Replacing interface residues in an antibody against a putative pterin-4-alpha-carbinolamine dehydratase

The target is a putative pterin-4-alpha-carbinolamine dehydratase from Gammaproteobacteria.

Target sequence: MSLSERQCRPCEGGTERLPVERARKLLRQLEDWRMDADGLEIKRTFRIEGFSRVLDFINRLAWLSHRQGHHPDFRVFPGGCVVRYSTHAIGGLSENDFICAARLDRLARD

Starting antibody Fv, numbered sequentially along each chain: VH: QVQLVQSGAEVKKPGASVKVSCKASGYNILDDAMVWVRQAPGQGLEWMGDLLPKFNLTFYSENFKGRVTMTRDTSTSTVYMELSSLRSEDTAVYYCARDVPRKFALSHWGQGTLVTVSS VL: DIQMTQSPSSLSASVGDRVTITCQASQDVDRDLSWYQQKPGKAPKLLIYYANRLEDGVPSRFSGSGSGQDYTLTISSLQPEDFATYYCLQTVEASMTFGQGTKLEIK

Predicted starting complex, target first:
Amino acid sequence: MSLSERQCRPCEGGTERLPVERARKLLRQLEDWRMDADGLEIKRTFRIEGFSRVLDFINRLAWLSHRQGHHPDFRVFPGGCVVRYSTHAIGGLSENDFICAARLDRLARD
Amino acid sequence: QVQLVQSGAEVKKPGASVKVSCKASGYNILDDAMVWVRQAPGQGLEWMGDLLPKFNLTFYSENFKGRVTMTRDTSTSTVYMELSSLRSEDTAVYYCARDVPRKFALSHWGQGTLVTVSS
Amino acid sequence: DIQMTQSPSSLSASVGDRVTITCQASQDVDRDLSWYQQKPGKAPKLLIYYANRLEDGVPSRFSGSGSGQDYTLTISSLQPEDFATYYCLQTVEASMTFGQGTKLEIK
């Protein structure tokens, strides 16, 4: 089952952050995402021609975040958007971060 | 417990507009998306668009070419769908439906509103 | 837009029969696929979500399966109340698409 076929799950009691090696395994299923040195966050810069299309991307990101119940941090600029996934409740990465990243990559192809 | 109650049937002439209401109870409309779907007589279901009421954020089907507007009134827990420049092929039953997060599915439906467009 | 094609368009069956309805997407819909039942004059009713999850209150004779582009709704032993039209819906993207419907009639 690919990452984009999976659904985010609520972080219930006892959820632990992914070990770096497991996070790297999941990262290999993504193309343009980069993980920080400590394995606590992944990010991608989406380069988008036209500011109105940048805003449309943000709306689609909001739609995805609402449906998955999991939200990134992001920074908008005229030529695109930097998106960062992490799971604040555990202070690091969960499978949700990778699931949402994969689903966002699909939305960006449209 | 969750209930979506729509406004009553309407008869319109070509070129007019119609505004259908959908009053939600049993949940907070700010928590979920509201989806509009229509069904012409004897035909299948057609997605019209989504509204995320919390952010007043909308996504519309290209098939309606800027003729559709979806709004909400949070004080009355009501969402609206307005379709302008009506044509005879817009004759249909119009449904609102609740899109529940994590199901990615339309779990609760209004009773439907028949809109008839005739000259 | 993602195209959703149901097969068959109509089907005649008897009470007690096993019925299978398929839904094919023009591209992967990543299991964000749901099934609905609609009786004449009524709103659609959710049966299955996320390809194979049974909605609360739906009889266990209904089941869903599939992944990628190909999905199936199965009714294991048809009951009189199951004669209706069935629709699939993809929700993988903000732009949703229904299948054209499958009318299930009594034989």

All structures and binding effects here come from computed models of the complex, not from measurements.

Round 1 changes heavy-chain arginine 102 to glutamate and light-chain tyrosine 50 to leucine. Arg102, in CDR-H3, hydrogen bonds to the target's backbone at Cys8, Arg67, Gln68 and Gly69 and rests against its Pro10. Tyr50, in CDR-L2, bonds to the backbone of target Glu5 and lies against Gln7. The variant behaves in the prediction as a severely compromised binder, and the starting design remains the template. The model cannot place it reliably. Glutamate cannot donate hydrogen bonds to backbone carbonyls as arginine does, a plausible cause, though the leucine may contribute.

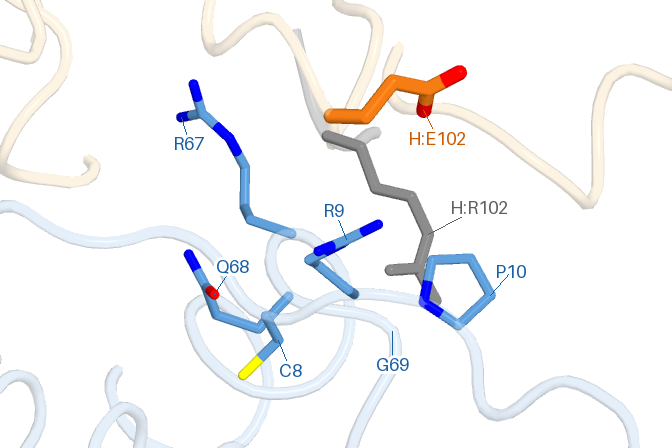
Heavy-chain arginine 102 to glutamate near target Cys8, Pro10, Arg67, Gln68 and Gly69, with the old side chain gray, the new one orange and target residues blue. Only one of the repeated predictions is pictured each time, with dashes for its possible hydrogen bonds; some don't hold up in repeat predictions, and the text doesn't count them.

Round 2 changes light-chain tyrosine 50 to valine alone, at the same contact with target Glu5 and Gln7. The model says this weakens the interface, so the template stands. No dependable binding position emerges. Valine lacks tyrosine's hydroxyl and reach, and its branching close to the backbone may also fit poorly.

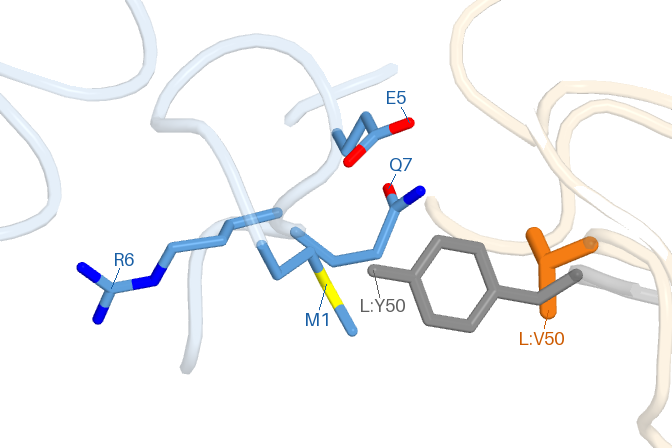
Light-chain tyrosine 50 to valine, near target Glu5 and Gln7.

Round 3 changes light-chain valine 92 to glutamate. This CDR-L3 valine sits against target Arg106. Under the replacement, predicted affinity goes down sharply, and it is dropped. The complex is too uncertain to show contacts. Although an acid beside arginine looks attractive, the position may need a small nonpolar group, and neighboring light-chain Glu93 already supplies negative charge.

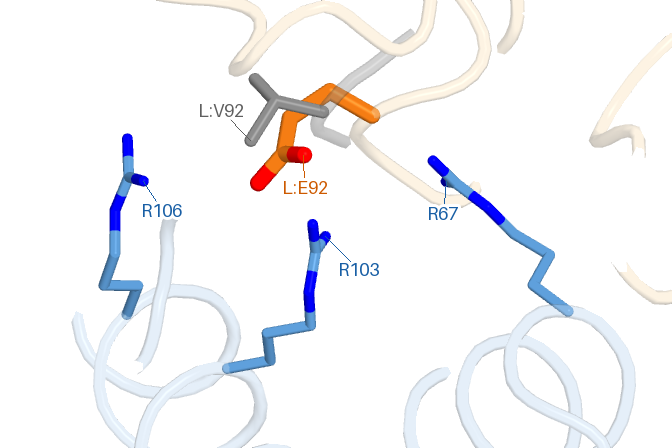
Light-chain valine 92 to glutamate, near target Arg67, Arg103 and Arg106.

Round 4 changes heavy-chain aspartate 31 to threonine and light-chain tyrosine 50 to alanine. Asp31, in CDR-H1, bonds through its backbone to target His66, while Tyr50 meets target Glu5 and Gln7. Carrying both, the binder is expected to attach about as firmly, and the template is unchanged. Thr31 keeps the backbone bond. Ala50 only grazes Gln7, light-chain Arg31 gains contact with Glu5, and heavy-chain Pro101 leaves His66. Tyrosine's hydrogen bond thus seems dispensable in this combination, so its loss may not explain the valine result.

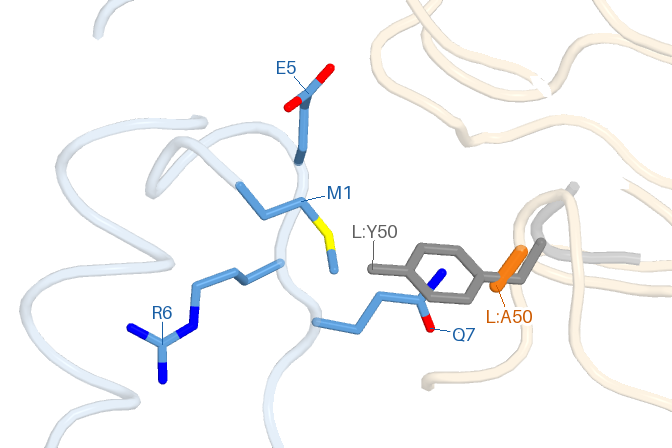
Light-chain tyrosine 50 to alanine, near target Glu5 and Gln7.

Round 5 changes light-chain glutamate 93 to lysine. Glu93 forms a salt bridge with target Arg106 but also lies near the like-charged target Asp110. Predicted binding after the replacement is much weaker, and it is set aside. The model finds no trustworthy arrangement. Facing Arg106 with a positive charge probably costs more than any attraction to Asp110 returns.

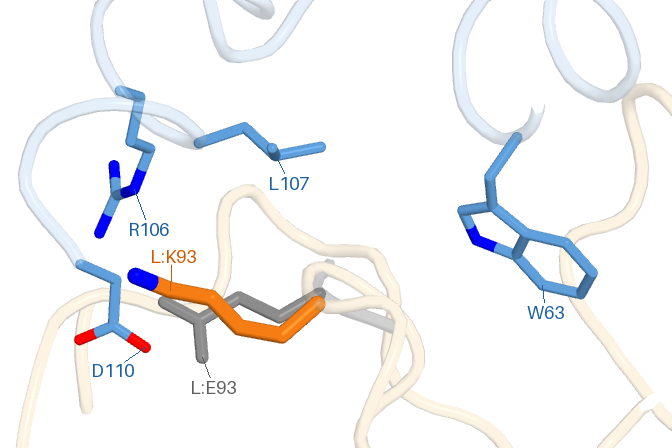
Light-chain glutamate 93 to lysine, near target Arg106 and Asp110.

Round 6 changes heavy-chain phenylalanine 104 to tyrosine and light-chain valine 92 to phenylalanine. Phe104, in CDR-H3, nestles against target Gln7, Arg67 and Gln68, and Val92 against Arg106. The pair leaves the antibody a far weaker binder in the model and is discarded. Its placement is uncertain. Both replacements add bulk, so crowding is plausible, but their effects cannot be separated.

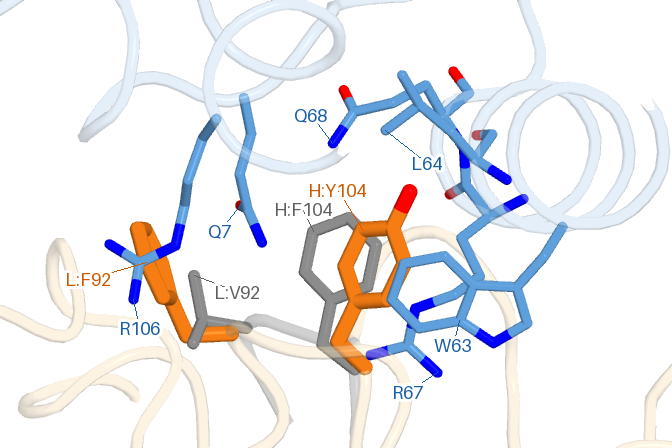
Heavy-chain phenylalanine 104 to tyrosine and light-chain valine 92 to phenylalanine, laid onto the template's pose near target Gln7, Arg67, Gln68 and Arg106.

Round 7 changes light-chain aspartate 28 to threonine and aspartate 30 to asparagine, both in CDR-L1. Asp28 bonds through its backbone to target Arg106. Asp30 forms a salt bridge with Arg106 and touches target Ser4 and the like-charged Glu5. This variant is predicted to be an improved binder and becomes the template. Thr28 keeps the backbone bond and adds a side-chain bond to Arg106. Asn30 gives up the salt bridge but bonds to the backbone of Ser4 and still touches Ser4 and Glu5. Less repulsion from Glu5 and the new hydrogen bonds may together outweigh the lost charge pair.

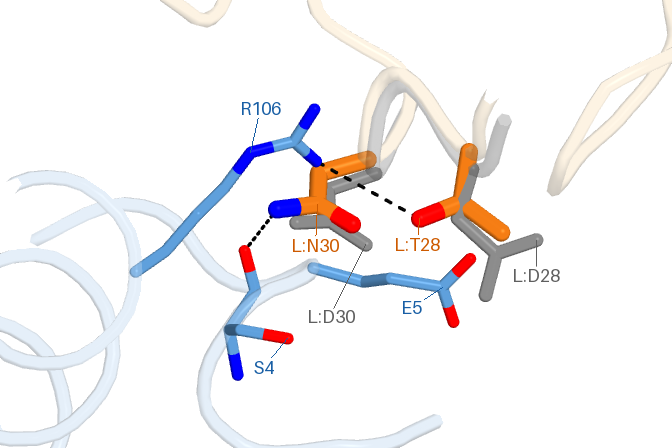
Light-chain aspartate 28 to threonine and aspartate 30 to asparagine, near target Ser4, Glu5 and Arg106.

Round 8 changes heavy-chain leucine 57 to glutamate. This CDR-H2 leucine leans on Asn59 in a target helix. The model says the replacement greatly weakens the interface, and leucine stays. With no reliable complex to inspect, one inference is that a charged group is poorly accommodated where a nonpolar one covered the helix.

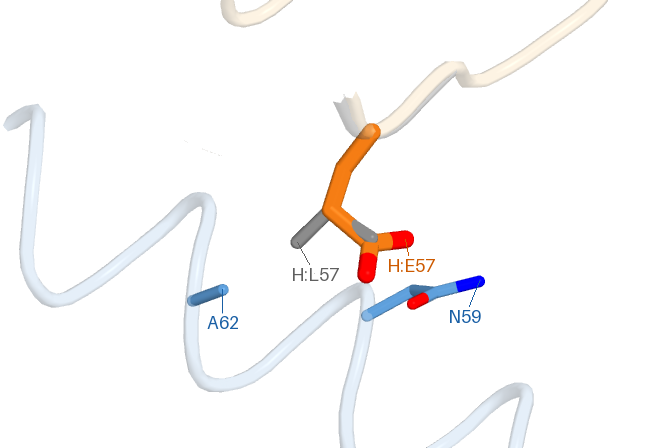
Heavy-chain leucine 57 to glutamate, laid onto the template's pose near target Asn59 and Ala62.

Round 9 changes heavy-chain phenylalanine 59 to leucine and light-chain tyrosine 50 to threonine. Phe59, in CDR-H2, covers target Asn59 and Trp63, and Tyr50 still meets Glu5 and Gln7. Under this pair, computed affinity goes down, and the template stays. Leu59 reaches only Trp63 and Thr50 only Gln7. Heavy-chain Ala33 and Asp99 pick up target His66 and light-chain Asn30 bonds to Arg106, but light-chain Glu93 loses its salt bridge. Either smaller side chain could be responsible; notably, threonine is branched like valine.

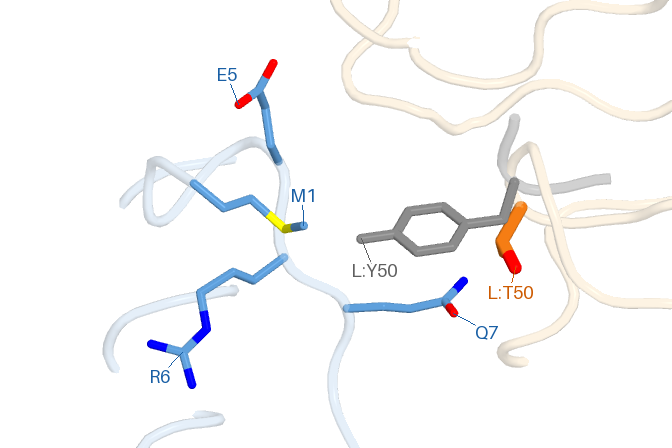
Light-chain tyrosine 50 to threonine, near target Glu5 and Gln7.

Round 10 changes light-chain alanine 94 to threonine. Ala94, in CDR-L3, touches target Trp63. Carrying threonine, the binder is expected to attach more firmly, and this becomes the template. Thr94 touches the same tryptophan, and light-chain Arg31 gains contact with target Glu5. The slightly larger side chain may fill the space beside the indole ring better.

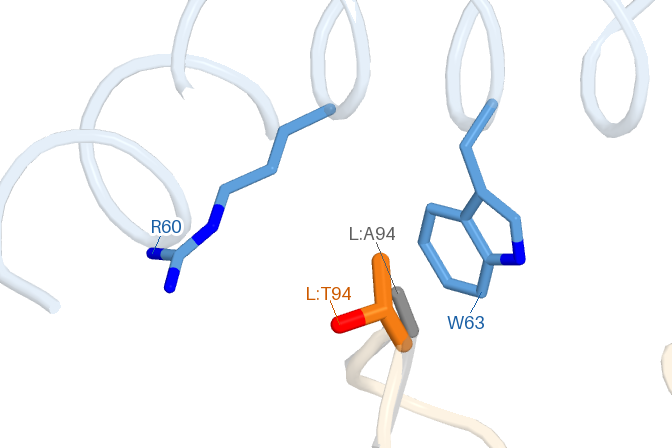
Light-chain alanine 94 to threonine, near target Arg60 and Trp63.

Round 11 changes heavy-chain phenylalanine 104 to tryptophan and light-chain threonine 91 to isoleucine. In this template Phe104 contacts target Arg67 and Gln68, and Thr91 hydrogen bonds to Arg67 through backbone and side chain. Modelled binding afterward is much weaker, so neither is kept. Trp104 adds contact with target Leu64 and a bond to Arg67's backbone, while Ile91 touches Arg67 without bonding. In the heavy chain, Ala33 and Asp50 gain Trp63 and Asp50 pairs with Arg67, but Asp31, Phe59 and Pro101 lose contacts. The added bulk may shift the interface, and the new contacts apparently do not repay the lost ones.

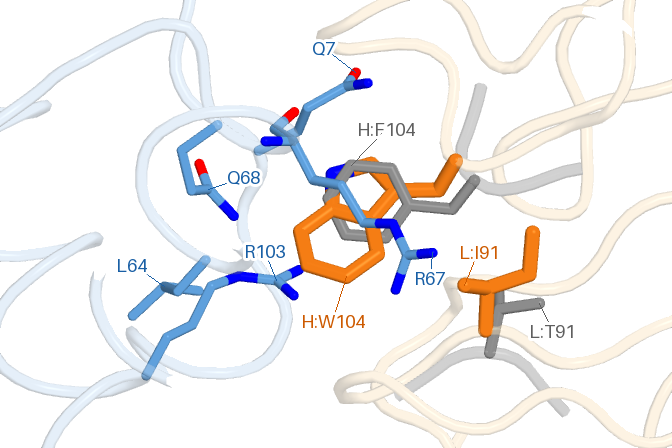
Heavy-chain phenylalanine 104 to tryptophan and light-chain threonine 91 to isoleucine, near target Leu64, Arg67 and Gln68.

Round 12 changes light-chain arginine 31 to asparagine. Arg31, in CDR-L1, lies against target Met1 and Glu5. The replacement leaves a binder predicted to be about equally good, and the template keeps arginine. Asn31 only brushes those residues, suggesting that this contact contributes little.

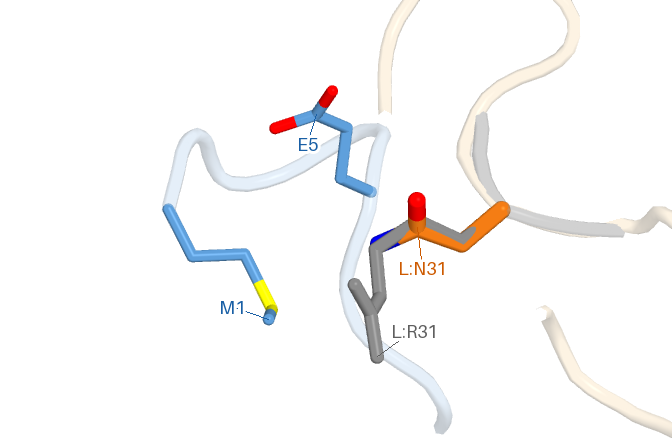
Light-chain arginine 31 to asparagine, near target Met1 and Glu5.

Round 13 changes light-chain asparagine 30 to aspartate and arginine 31 to tyrosine. Asn30 bonds to the backbone of target Ser4 and touches Glu5, while Arg31 touches Met1 and Glu5. The variant behaves as a badly compromised binder in the model and is not adopted. Asp30 regains the Arg106 salt bridge but loses the Ser4 bond, and Tyr31 keeps arginine's contacts. Restoring an acid beside Glu5 while removing a positive neighbor may worsen repulsion, though neither replacement is isolated.

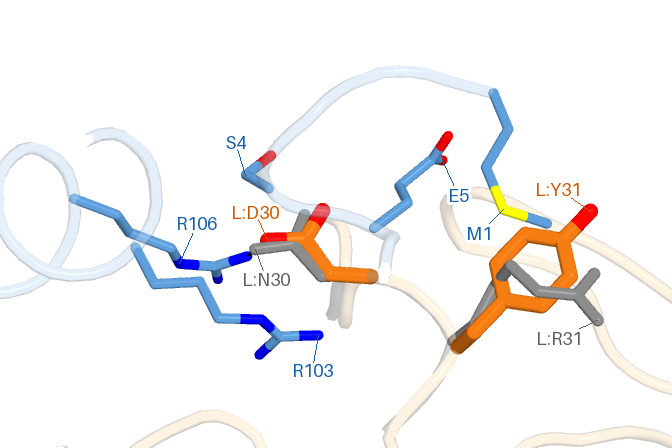
Light-chain asparagine 30 to aspartate and arginine 31 to tyrosine, near target Met1, Ser4, Glu5 and Arg106.

Round 14 changes heavy-chain aspartate 99 to serine and proline 101 to arginine, both in CDR-H3. Asp99 forms a salt bridge with target Arg67, and Pro101 rests against that arginine. The model says the pair strengthens the interface, making it the new template. Ser99 has no persistent target contact, Arg101 stretches along His66 and Arg67, and heavy-chain Arg102 loses a backbone bond to target Gln7. Broader coverage of the helix or a more flexible loop might help, but the contacts do not clearly explain the gain.

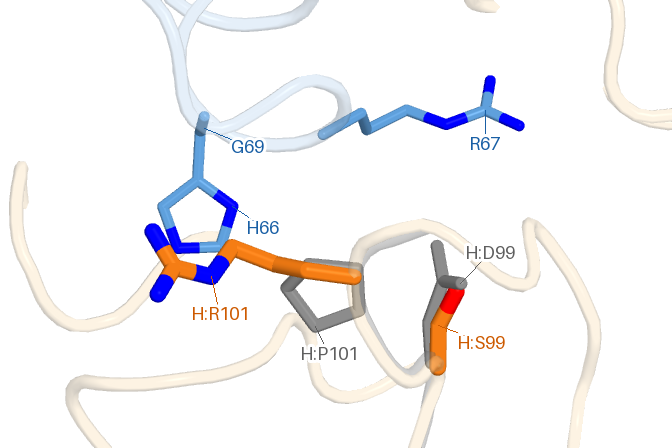
Heavy-chain aspartate 99 to serine and proline 101 to arginine, near target His66 and Arg67.

Round 15 changes heavy-chain phenylalanine 59 to leucine and light-chain threonine 94 to isoleucine. Both old residues touch target Trp63, and Phe59 also reaches Asn59. Under these replacements, predicted affinity falls steeply, and the template holds. Leu59 again loses Asn59, while Ile94 spreads across target Arg60, Trp63 and Leu107. Heavy-chain Arg102 gains contact with Gln68, but heavy-chain Phe55 leaves His66 and light-chain Gln27 loses its bond to Arg106. Isoleucine may be too large, or the missing aromatic ring may be the problem.

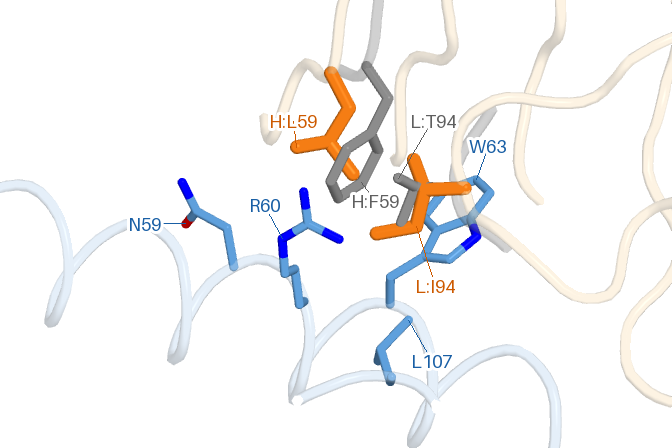
Heavy-chain phenylalanine 59 to leucine and light-chain threonine 94 to isoleucine, near target Asn59, Arg60, Trp63 and Leu107.

Round 16 changes heavy-chain phenylalanine 104 to lysine and light-chain valine 92 to leucine. Phe104 sits among target Gln7, Arg67 and Gln68, and Val92 beside Arg106. Carrying both, the binder is expected to attach far less firmly, and neither is retained. Lys104 touches only Arg67, Leu92 still meets Arg106, and heavy-chain Arg102 slips off target Pro10. Trading a ring for a positive charge beside Arg67 is a likely cost, and leucine's extra length may add to it.

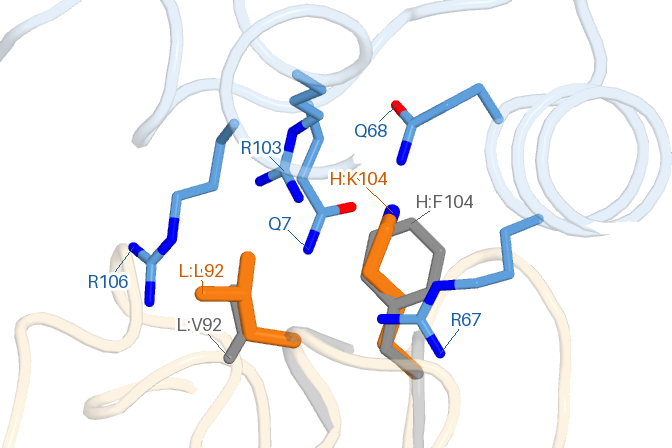
Heavy-chain phenylalanine 104 to lysine and light-chain valine 92 to leucine, near target Gln7, Arg67, Gln68 and Arg106.

The best design is the template from round 14, carrying light-chain Thr28, Asn30 and Thr94 and heavy-chain Ser99 and Arg101. Its interface is confidently modelled, and it is predicted to bind far better than the starting antibody.

Final design: VH: QVQLVQSGAEVKKPGASVKVSCKASGYNILDDAMVWVRQAPGQGLEWMGDLLPKFNLTFYSENFKGRVTMTRDTSTSTVYMELSSLRSEDTAVYYCARSVRRKFALSHWGQGTLVTVSS VL: DIQMTQSPSSLSASVGDRVTITCQASQTVNRDLSWYQQKPGKAPKLLIYYANRLEDGVPSRFSGSGSGQDYTLTISSLQPEDFATYYCLQTVETSMTFGQGTKLEIK

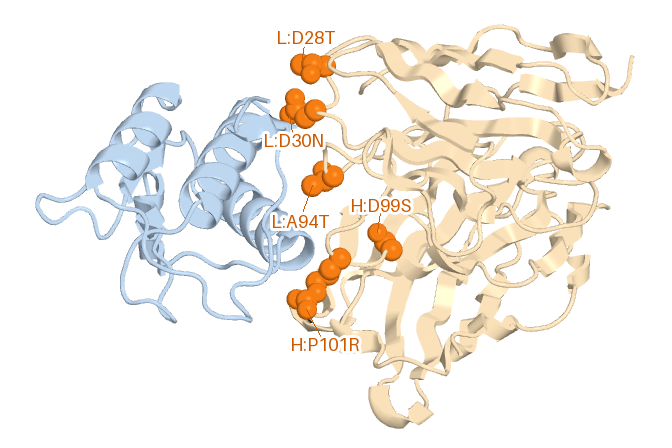
The whole final complex, with the target pale blue, the binder pale orange and side chains that differ from the start shown as orange spheres.

Against this target, the predictions favor nonpolar and aromatic cover for the helix running from Asn59 to Gln68. Heavy-chain Leu52, Phe55, Leu57 and Phe59 provide it, with a modestly sized threonine at light-chain 94 beside Trp63. Around target Arg67 they favor heavy-chain Phe104, the hydrogen bonding of light-chain Thr91, and heavy-chain Ser99 together with Arg101, while heavy-chain Arg102 donates bonds to the nearby target backbone. Much of this evidence comes from paired replacements, so individual preferences remain tentative.

On the light-chain side, the predictions favor keeping acids at 32 and 93 for target Arg103 and Arg106, a compact valine at 92, and the neutral polar pair Thr28 and Asn30 between Arg106 and Glu5. Light-chain 31 tolerates asparagine. The models argue against reversing the charge at light-chain 93, adding acids at light-chain 92 or heavy-chain 57, and putting valine at light-chain 50. More tentatively, they disfavor replacing heavy-chain Phe59, Arg102 or Phe104, enlarging light-chain 92, and returning an acid to light-chain 30, beside the target's Glu5.